# Varying a nanobody against a CENP-V/GFA domain protein

The nanobody covers a surface of strands, short helical stretches and loops on its target, a CENP-V/GFA domain-containing protein from Pseudomonadota. This surface offers exposed backbone, a histidine ring and several long, charged side chains.

Target sequence: MTEYLRGSCLCGGVEYQADKGTVHSASHCYCTMCQKQHGAASGTYANVASAGFSFVKGAGLVTEFHSSDHGRRGFCKVCGSTLTWRSTQSPDRIAITLGTMEPEYDGPVQRELHTDTKPRWLPTA

Starting binder sequence: EVQLVESGGGVVQPGRSLRLSCAASGFTDKNYIDHWVRQAPGKGLEWIGWINVFGYTYYNPSLKSLVTISRDDSTNTLYLQMNSLRAEDTAIYYCAREDSRSETYILDYWGKGTLVTVSS

Co-folded model of the target and the binder:
């Protein structure tokens, strides 16, 4: 039986699902691009296989920003919710934002990436 | 030291089932993804599937109906159940362990393999 991670954008116009068996890892990324795109200390993502991921509602509302030569950052064009990140160099995988998941992500977050740019205003544990 | 050791291979008739085991030892972390991979004589490596950190499985679509991967955390043992075996399933079967903290999807640790021969 296939179980899914599920989520939606803030306005509810975009909904997605991802086959939970395709989850590789999850991470907090503190790079400055993630900070700017999210307006937050980090972007937090689960990495899944592209073959297990789909937009099940409102795919036409998803716009991708070309943040670098290979980086593509998907968001809802209506409400701005950041939904996905992917690299054109690794088309077999896609990252999905934990904050848009409902019910909330119930797995481990194994990594912190780019901690050298972690904001000073963020408390340490 | 870390080790992966496969067992359960051998000669089996077409149409039969076989369960392979992979015993893991010396690993201290819990953040691993476990894989089965096979190599038929004279061919490249063929990925069979994985079991992830949640315990969910993901399979090569061409093999999905023929195989089941499971893991028993109490014995640190990974299993591959294969059904309705055919001559083309003759291969060396490897278990491999991936550190899920790695960004590269590289299989960091490999067993020595166990030979399965499907022959009448």
């Amino acid at each position: 039986m296939t179980e899914y991670l599920r989520g939606s954008c803030l306005c509810g116009g975009v909904e997605y699902q991802a086959d939970k068996g395709t989850v590789h890892s999850a991470s907090h990324c503190y790079c400055t691009m993630c900070q700017k795109q999210h307006g937050a200390a980090s972007g937090t993502y689960a990495n899944v296989a592209s073959a297990g991921f789909s937009f099940v509602k409102g795919a036409g509302l998803v716009t991708e920003f070309h943040s670098s030569d290979h980086g593509r950052r998907g968001f809802c064009k209506v409400c701005g919710s950041t939904l996905t990140w992917r690299s054109t160099q690794s088309p077999d995988r896609i990252a999905i934002t934990l904050g848009t998941m409902e019910p909330e992500y119930d797995g481990p977050v194994q990594r912190e990436l780019h901690t050298d740019t972690k904001p000073r205003w963020l408390p340490t544990a | 030291e870390v080790q992966l050791v496969e067992s359960g291979g051998g000669v089996v008739q077409p149409g039969r089932s076989l369960r392979l085991s992979c015993a893991a030892s010396g690993f201290t972390d819990k953040n691993y993804i476990d894989h089965w991979v096979r190599q038929a004589p004279g061919k490249g490596l063929e990925w069979i599937g994985w079991i992830n950190v949640f315990g969910y499985t993901y399979y090569n679509p061409s093999l999905k109906s023929l195989v089941t991967i499971s893991r028993d955390d109490s014995t640190n043992t990974l299993y591959l159940q294969m059904n309705s075996l055919r001559a083309e399933d003759t291969a060396i079967y490897y278990c491999a362990r991936e550190d899920s903290r790695s960004e590269t999807y590289i299989l960091d640790y490999w067993g020595k393999g166990t030979l399965v021969t499907v022959s009448s």

Residues are numbered sequentially along each chain, not by an antibody scheme. The binder's CDR2 region lies across target residues Lys20 to His24 and the loop around target Pro108. CDR1 also touches target His24, while CDR3 reaches His24, Arg93, Gln110 and Arg111 of the target.

Every effect here comes from comparing predicted complexes, so structures and outcomes alike are computed, not measured. Each candidate is judged against the parent sequence, meaning the best design so far.

Candidate 1. Provided E103I is present, the binder's hold on the target is predicted to tighten. Glu103 in CDR3 lies against target Arg111 and forms a salt bridge with it, whereas isoleucine keeps only the packing. Binder Phe54 also loses touch with target Lys20 and Pro108, so the contacts alone do not explain the gain. E103I enters the parent sequence.

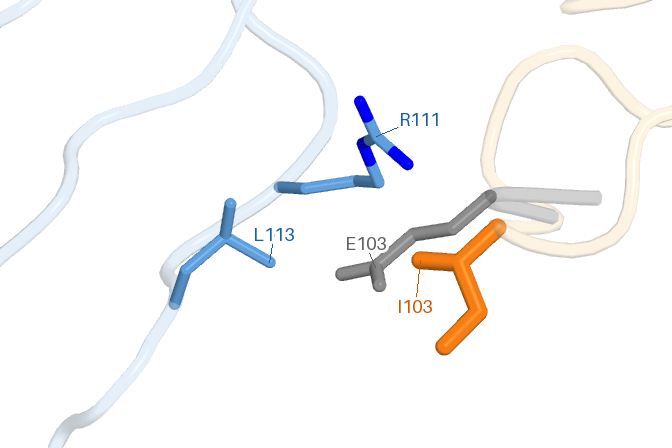
E103I beside target Arg111 and Leu113, with the old side chain in gray, the new one in orange and target residues in blue. Each close-up shows one of several predicted models, with close polar atoms joined by dashes; the text follows the consensus of the predictions, so the two can differ.

Candidate 2. The Y56F variant's affinity is estimated to be lower than that of the parent sequence. Either ring at this CDR2 position rests against target Glu3 and Lys20, but phenylalanine lacks the hydroxyl that hydrogen-bonds to Glu3. That loss may be the cost in this setting, even though binder Phe54 regains target Lys20. Tyr56 stays.

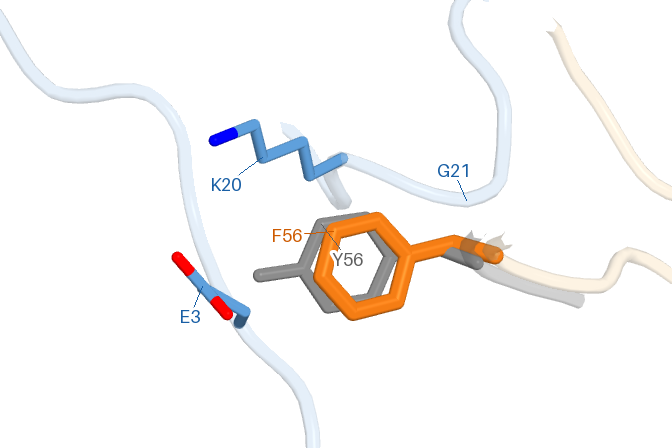
Y56F with target Glu3, Lys20 and Gly21.

Candidate 3. With I106E, predicted binding improves. Neither isoleucine nor glutamate at this CDR3 position makes lasting contact with the target, although binder Phe54 picks up target Lys20. The benefit is presumably indirect, perhaps arising from the loop's shape or from added negative charge near a basic surface. I106E is carried forward.

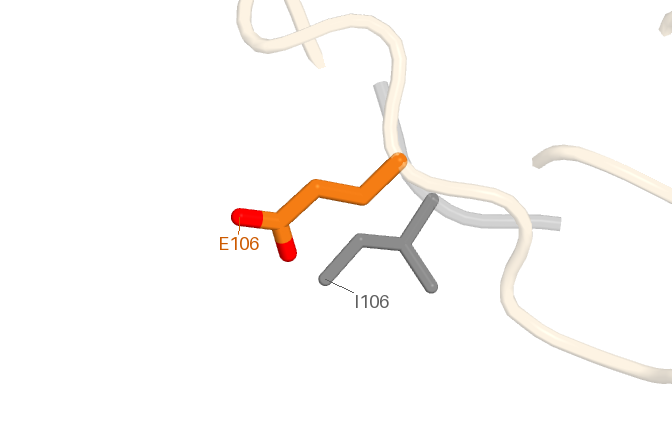
I106E, with no target residue near enough to be drawn.

Candidate 4. For Y56F, now made in the updated parent sequence, the computed verdict on binding is neutral. Again the hydrogen bond to target Glu3 disappears while the ring stays against Glu3 and Lys20. The hydroxyl's value therefore seems to depend on the rest of the binder. The parent sequence keeps tyrosine.

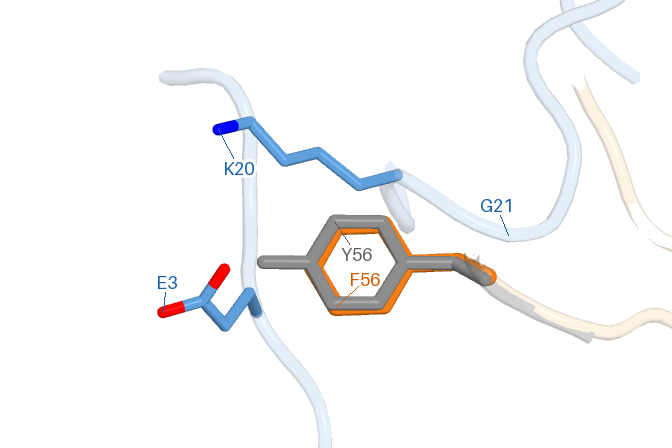
Y56F in the updated parent sequence, near target Glu3, Lys20 and Gly21.

Candidate 5. Once F54Q is present, the binder's grip is expected to loosen sharply. Phe54 in CDR2 touches Lys20, Val23, Tyr105, Asp106 and Gly107 of the target, bridging two separate stretches of its chain. Glutamine yields no reliable bound pose, probably because a flexible, polar amide cannot replace that broad nonpolar face. Phe54 is retained.

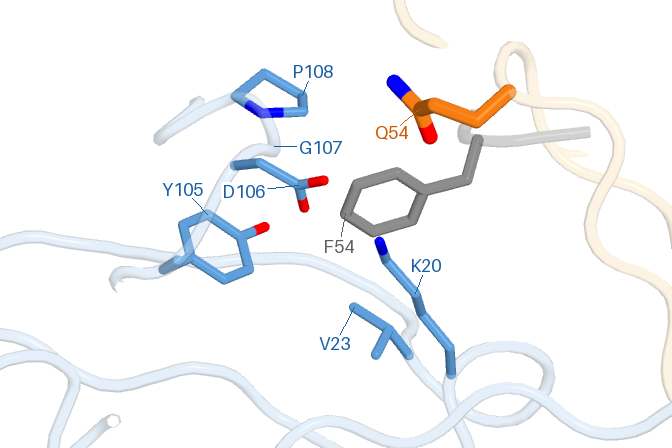
F54Q laid onto the parent's pose, among target Lys20, Val23 and Tyr105 to Pro108.

Candidate 6. The W50T variant's affinity is estimated to fall far below the parent's. Trp50 in CDR2 hydrogen-bonds to the backbone of target Gly21 and covers target Thr22 and His24. With threonine, the binder cannot be placed with confidence. The small side chain likely lacks the reach to do both of the indole's jobs, and the mutation is dropped.

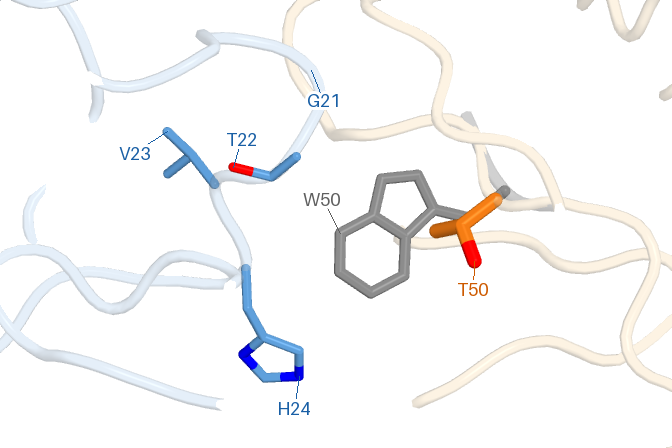
W50T laid onto the parent's pose, beside target Gly21 to His24.

Candidate 7. With Y105F, modelled binding weakens. The binder's Tyr105, in CDR3, lies against target His24 and Arg93. Phenylalanine keeps His24 but trades Arg93 for target Arg111, and binder Phe54 loses target Lys20. The hydroxyl may help orient the ring toward Arg93. Tyrosine remains.

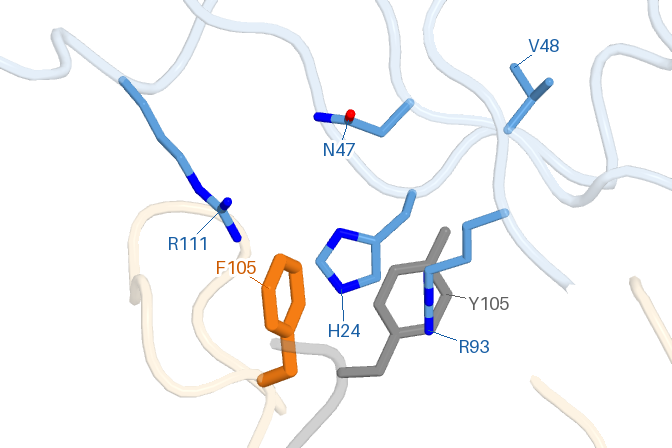
Binder mutation Y105F with target His24, Asn47, Val48, Arg93 and Arg111.

Candidate 8. Looking at I33V, the predicted binding verdict is strongly unfavorable. Ile33 in CDR1 presses on target His24, and the valine variant has no dependable pose. Valine is only one carbon smaller, which suggests that the fit against the histidine leaves little slack. Ile33 is kept.

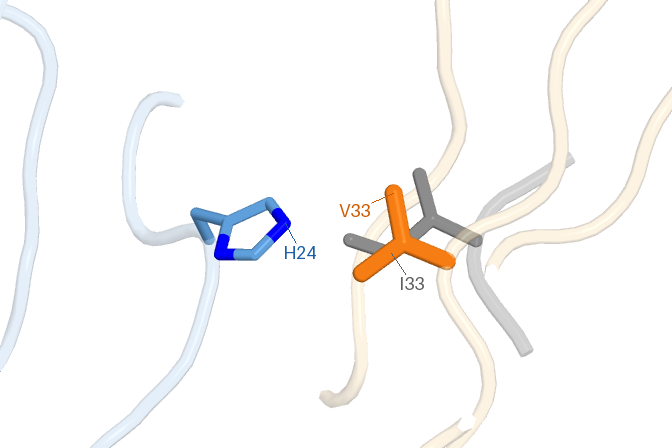
I33V next to target His24.

Candidate 9. If I103Q is present, the binder's hold is predicted to loosen greatly. Ile103 in CDR3 only grazes target Arg111 and Leu113, yet glutamine leaves the binder's placement uncertain. Such light contacts hardly explain so large an effect. One possibility is that this spot prefers a nonpolar side chain, and that the original glutamate partly compensates through its salt bridge. Isoleucine stays.

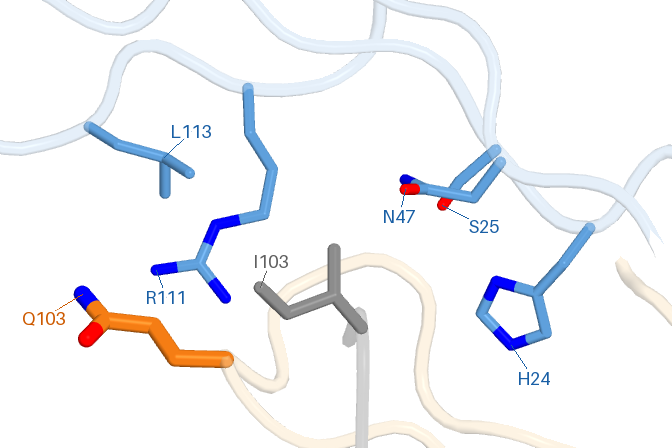
I103Q laid onto the parent's pose, near target His24, Ser25, Asn47, Arg111 and Leu113.

Candidate 10. The S100L variant's affinity is estimated to exceed that of the parent sequence. Ser100 in CDR3 hydrogen-bonds to target Gln110. Leucine instead nestles against target His24 and Gln110 and gains a backbone hydrogen bond with target Arg111, while binder Arg101 lets go of Gln110. The wider packing and the new bond plausibly outweigh the losses. S100L joins the parent sequence.

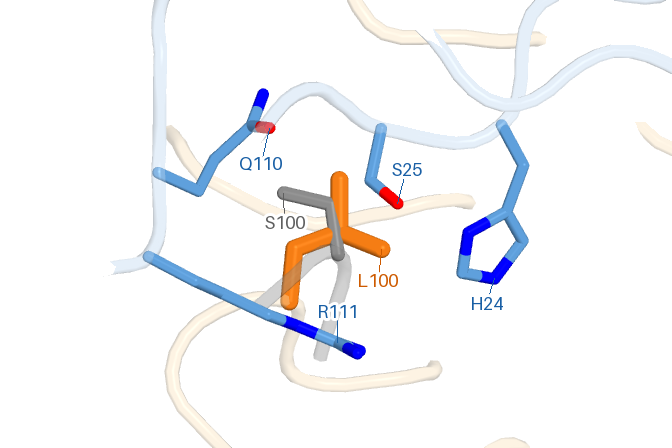
S100L with target His24, Ser25, Gln110 and Arg111.

Candidate 11. With F54D, computed binding weakens severely. The CDR2 phenyl ring that spans target Lys20, Val23 and Tyr105 to Gly107 gives way to a short carboxylate, and no trustworthy pose emerges. Aspartate might seem a partner for Lys20, but burying its charge beside target Val23 and Asp106 is probably costly. The mutation is set aside.

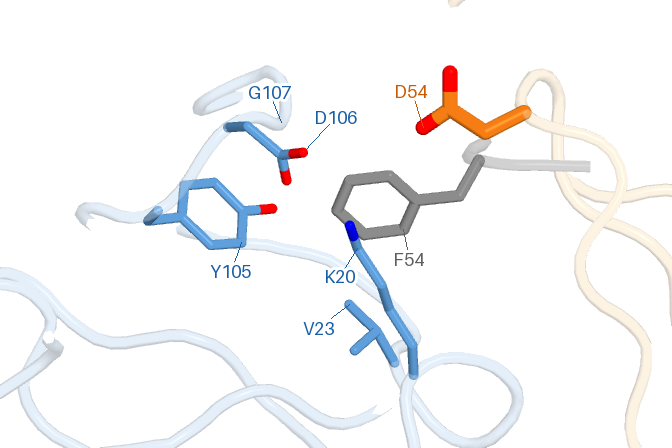
F54D laid onto the parent's pose, among target Lys20, Val23 and Tyr105 to Gly107.

Candidate 12. For Y58L, the modelled verdict on binding is unfavorable. Tyr58 in CDR2 reaches target Thr22 and Ala49, while leucine reaches only Thr22. Binder Asn52 also loses its hydrogen bond to the backbone of target Gly21, so the longer aromatic side chain may help seat its neighbors. Tyr58 is retained.

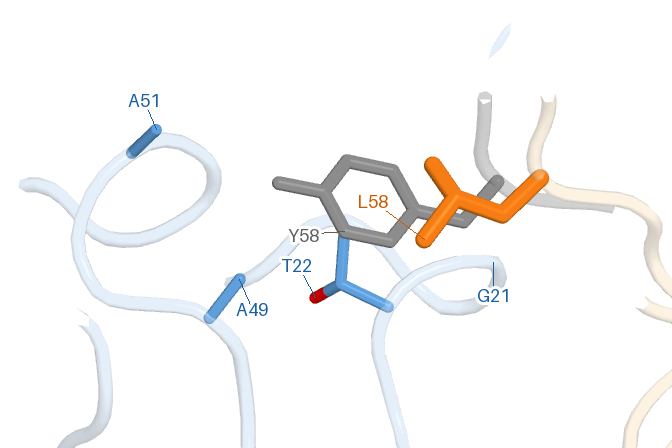
Y58L beside target Gly21, Thr22, Ala49 and Ala51.

Candidate 13. Provided E98Y is present, the binder's hold is expected to become much looser. Glu98 in CDR3 both touches and hydrogen-bonds to target His24, whereas the tyrosine variant finds no convincing position on the target. A bulky ring likely disrupts that polar pairing and crowds the histidine. Glu98 remains.

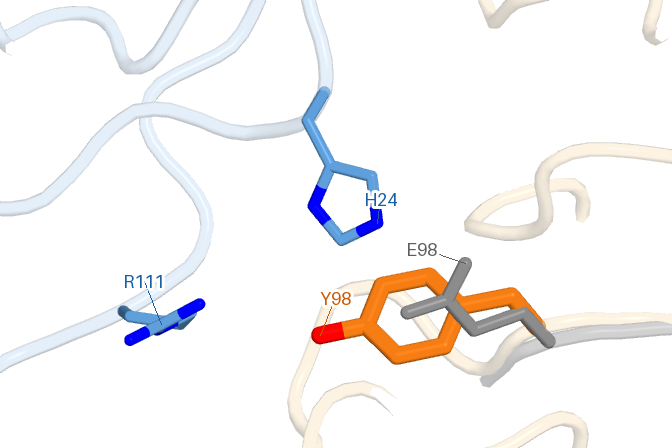
E98Y with target His24 and Arg111.

Candidate 14. The F54Y variant's affinity is estimated to be far lower than the parent's. Tyrosine preserves the CDR2 ring that meets target Lys20, Val23 and Tyr105 to Gly107, yet the complex is no longer confidently modelled. Together with glutamine and aspartate, this points to a snug site that tolerates polar groups poorly, even a single hydroxyl. Phenylalanine stays.

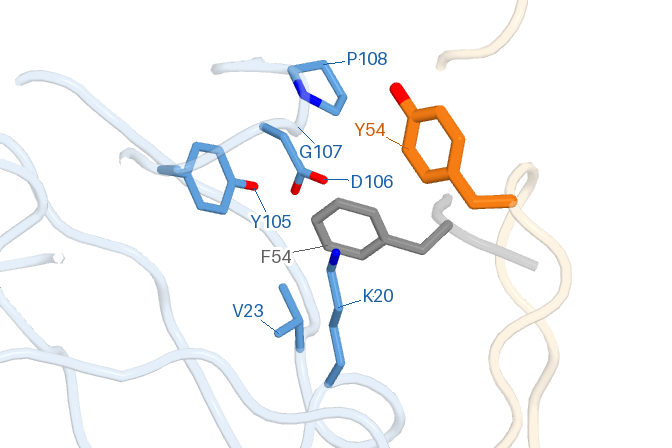
F54Y laid onto the parent's pose, among target Lys20, Val23 and Tyr105 to Pro108.

Candidate 15. With T104W, binding is predicted to improve. Thr104 in CDR3 merely brushes target Arg111. Tryptophan lies against that arginine and extends along the target strand through His24, Ser25, Ala26 and Ser27. Its large, flat indole appears to cover surface that threonine leaves unused. T104W is kept.

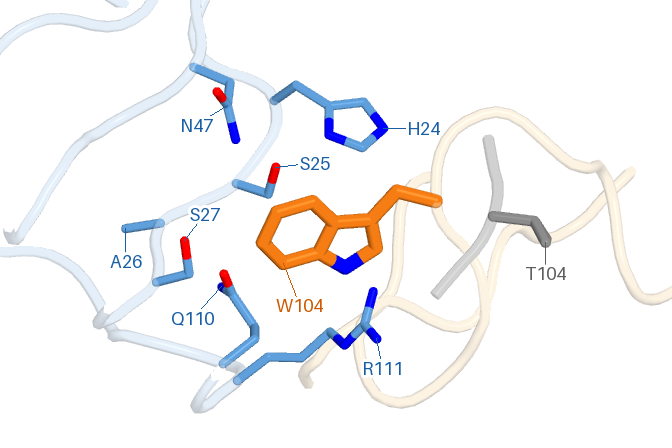
T104W with target His24 to Ser27, Asn47, Gln110 and Arg111.

The best design overall carries S100L, E103I, T104W and I106E, all in CDR3. It is predicted to bind far better than the starting nanobody, and its interface is modelled with confidence.

Final binder sequence: EVQLVESGGGVVQPGRSLRLSCAASGFTDKNYIDHWVRQAPGKGLEWIGWINVFGYTYYNPSLKSLVTISRDDSTNTLYLQMNSLRAEDTAIYYCAREDLRSIWYELDYWGKGTLVTVSS

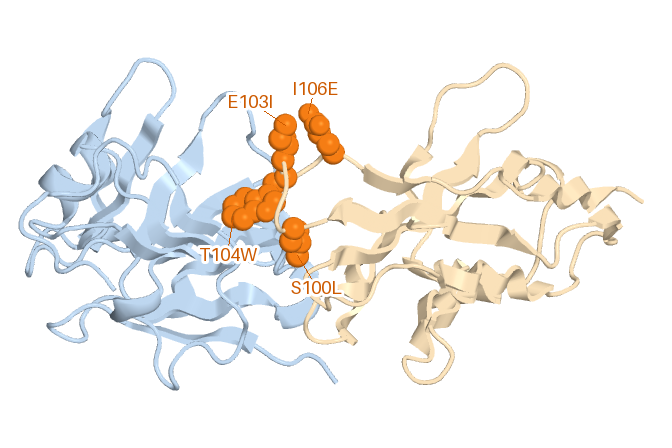
The whole final complex, with the target in pale blue, the binder in pale orange and the side chains that differ from the start as orange spheres.

The predictions favor a binder that surrounds target His24, using the full length of Ile33, the hydrogen-bonding carboxylate of Glu98 and the rings of its own Trp50, Trp104 and Tyr105. In CDR2, Trp50 and Asn52 hydrogen-bond to the target backbone around Gly21, and Phe54 supplies a nonpolar ring between target Val23 and the neighboring loop. Tyrosine is preferred at binder position 58 and is the safer choice at 56.

In CDR3, the predictions favor leucine at 100 against target Gln110 and a broad aromatic at 104 along the target strand. Isoleucine at 103 and glutamate at 106 also help, although neither holds a steady target contact in the final model. The changes to avoid are polar groups at binder position 54, glutamine at 103, smaller side chains at 33, 50 and 58, a bulky ring at 98 and loss of the hydroxyl at 105.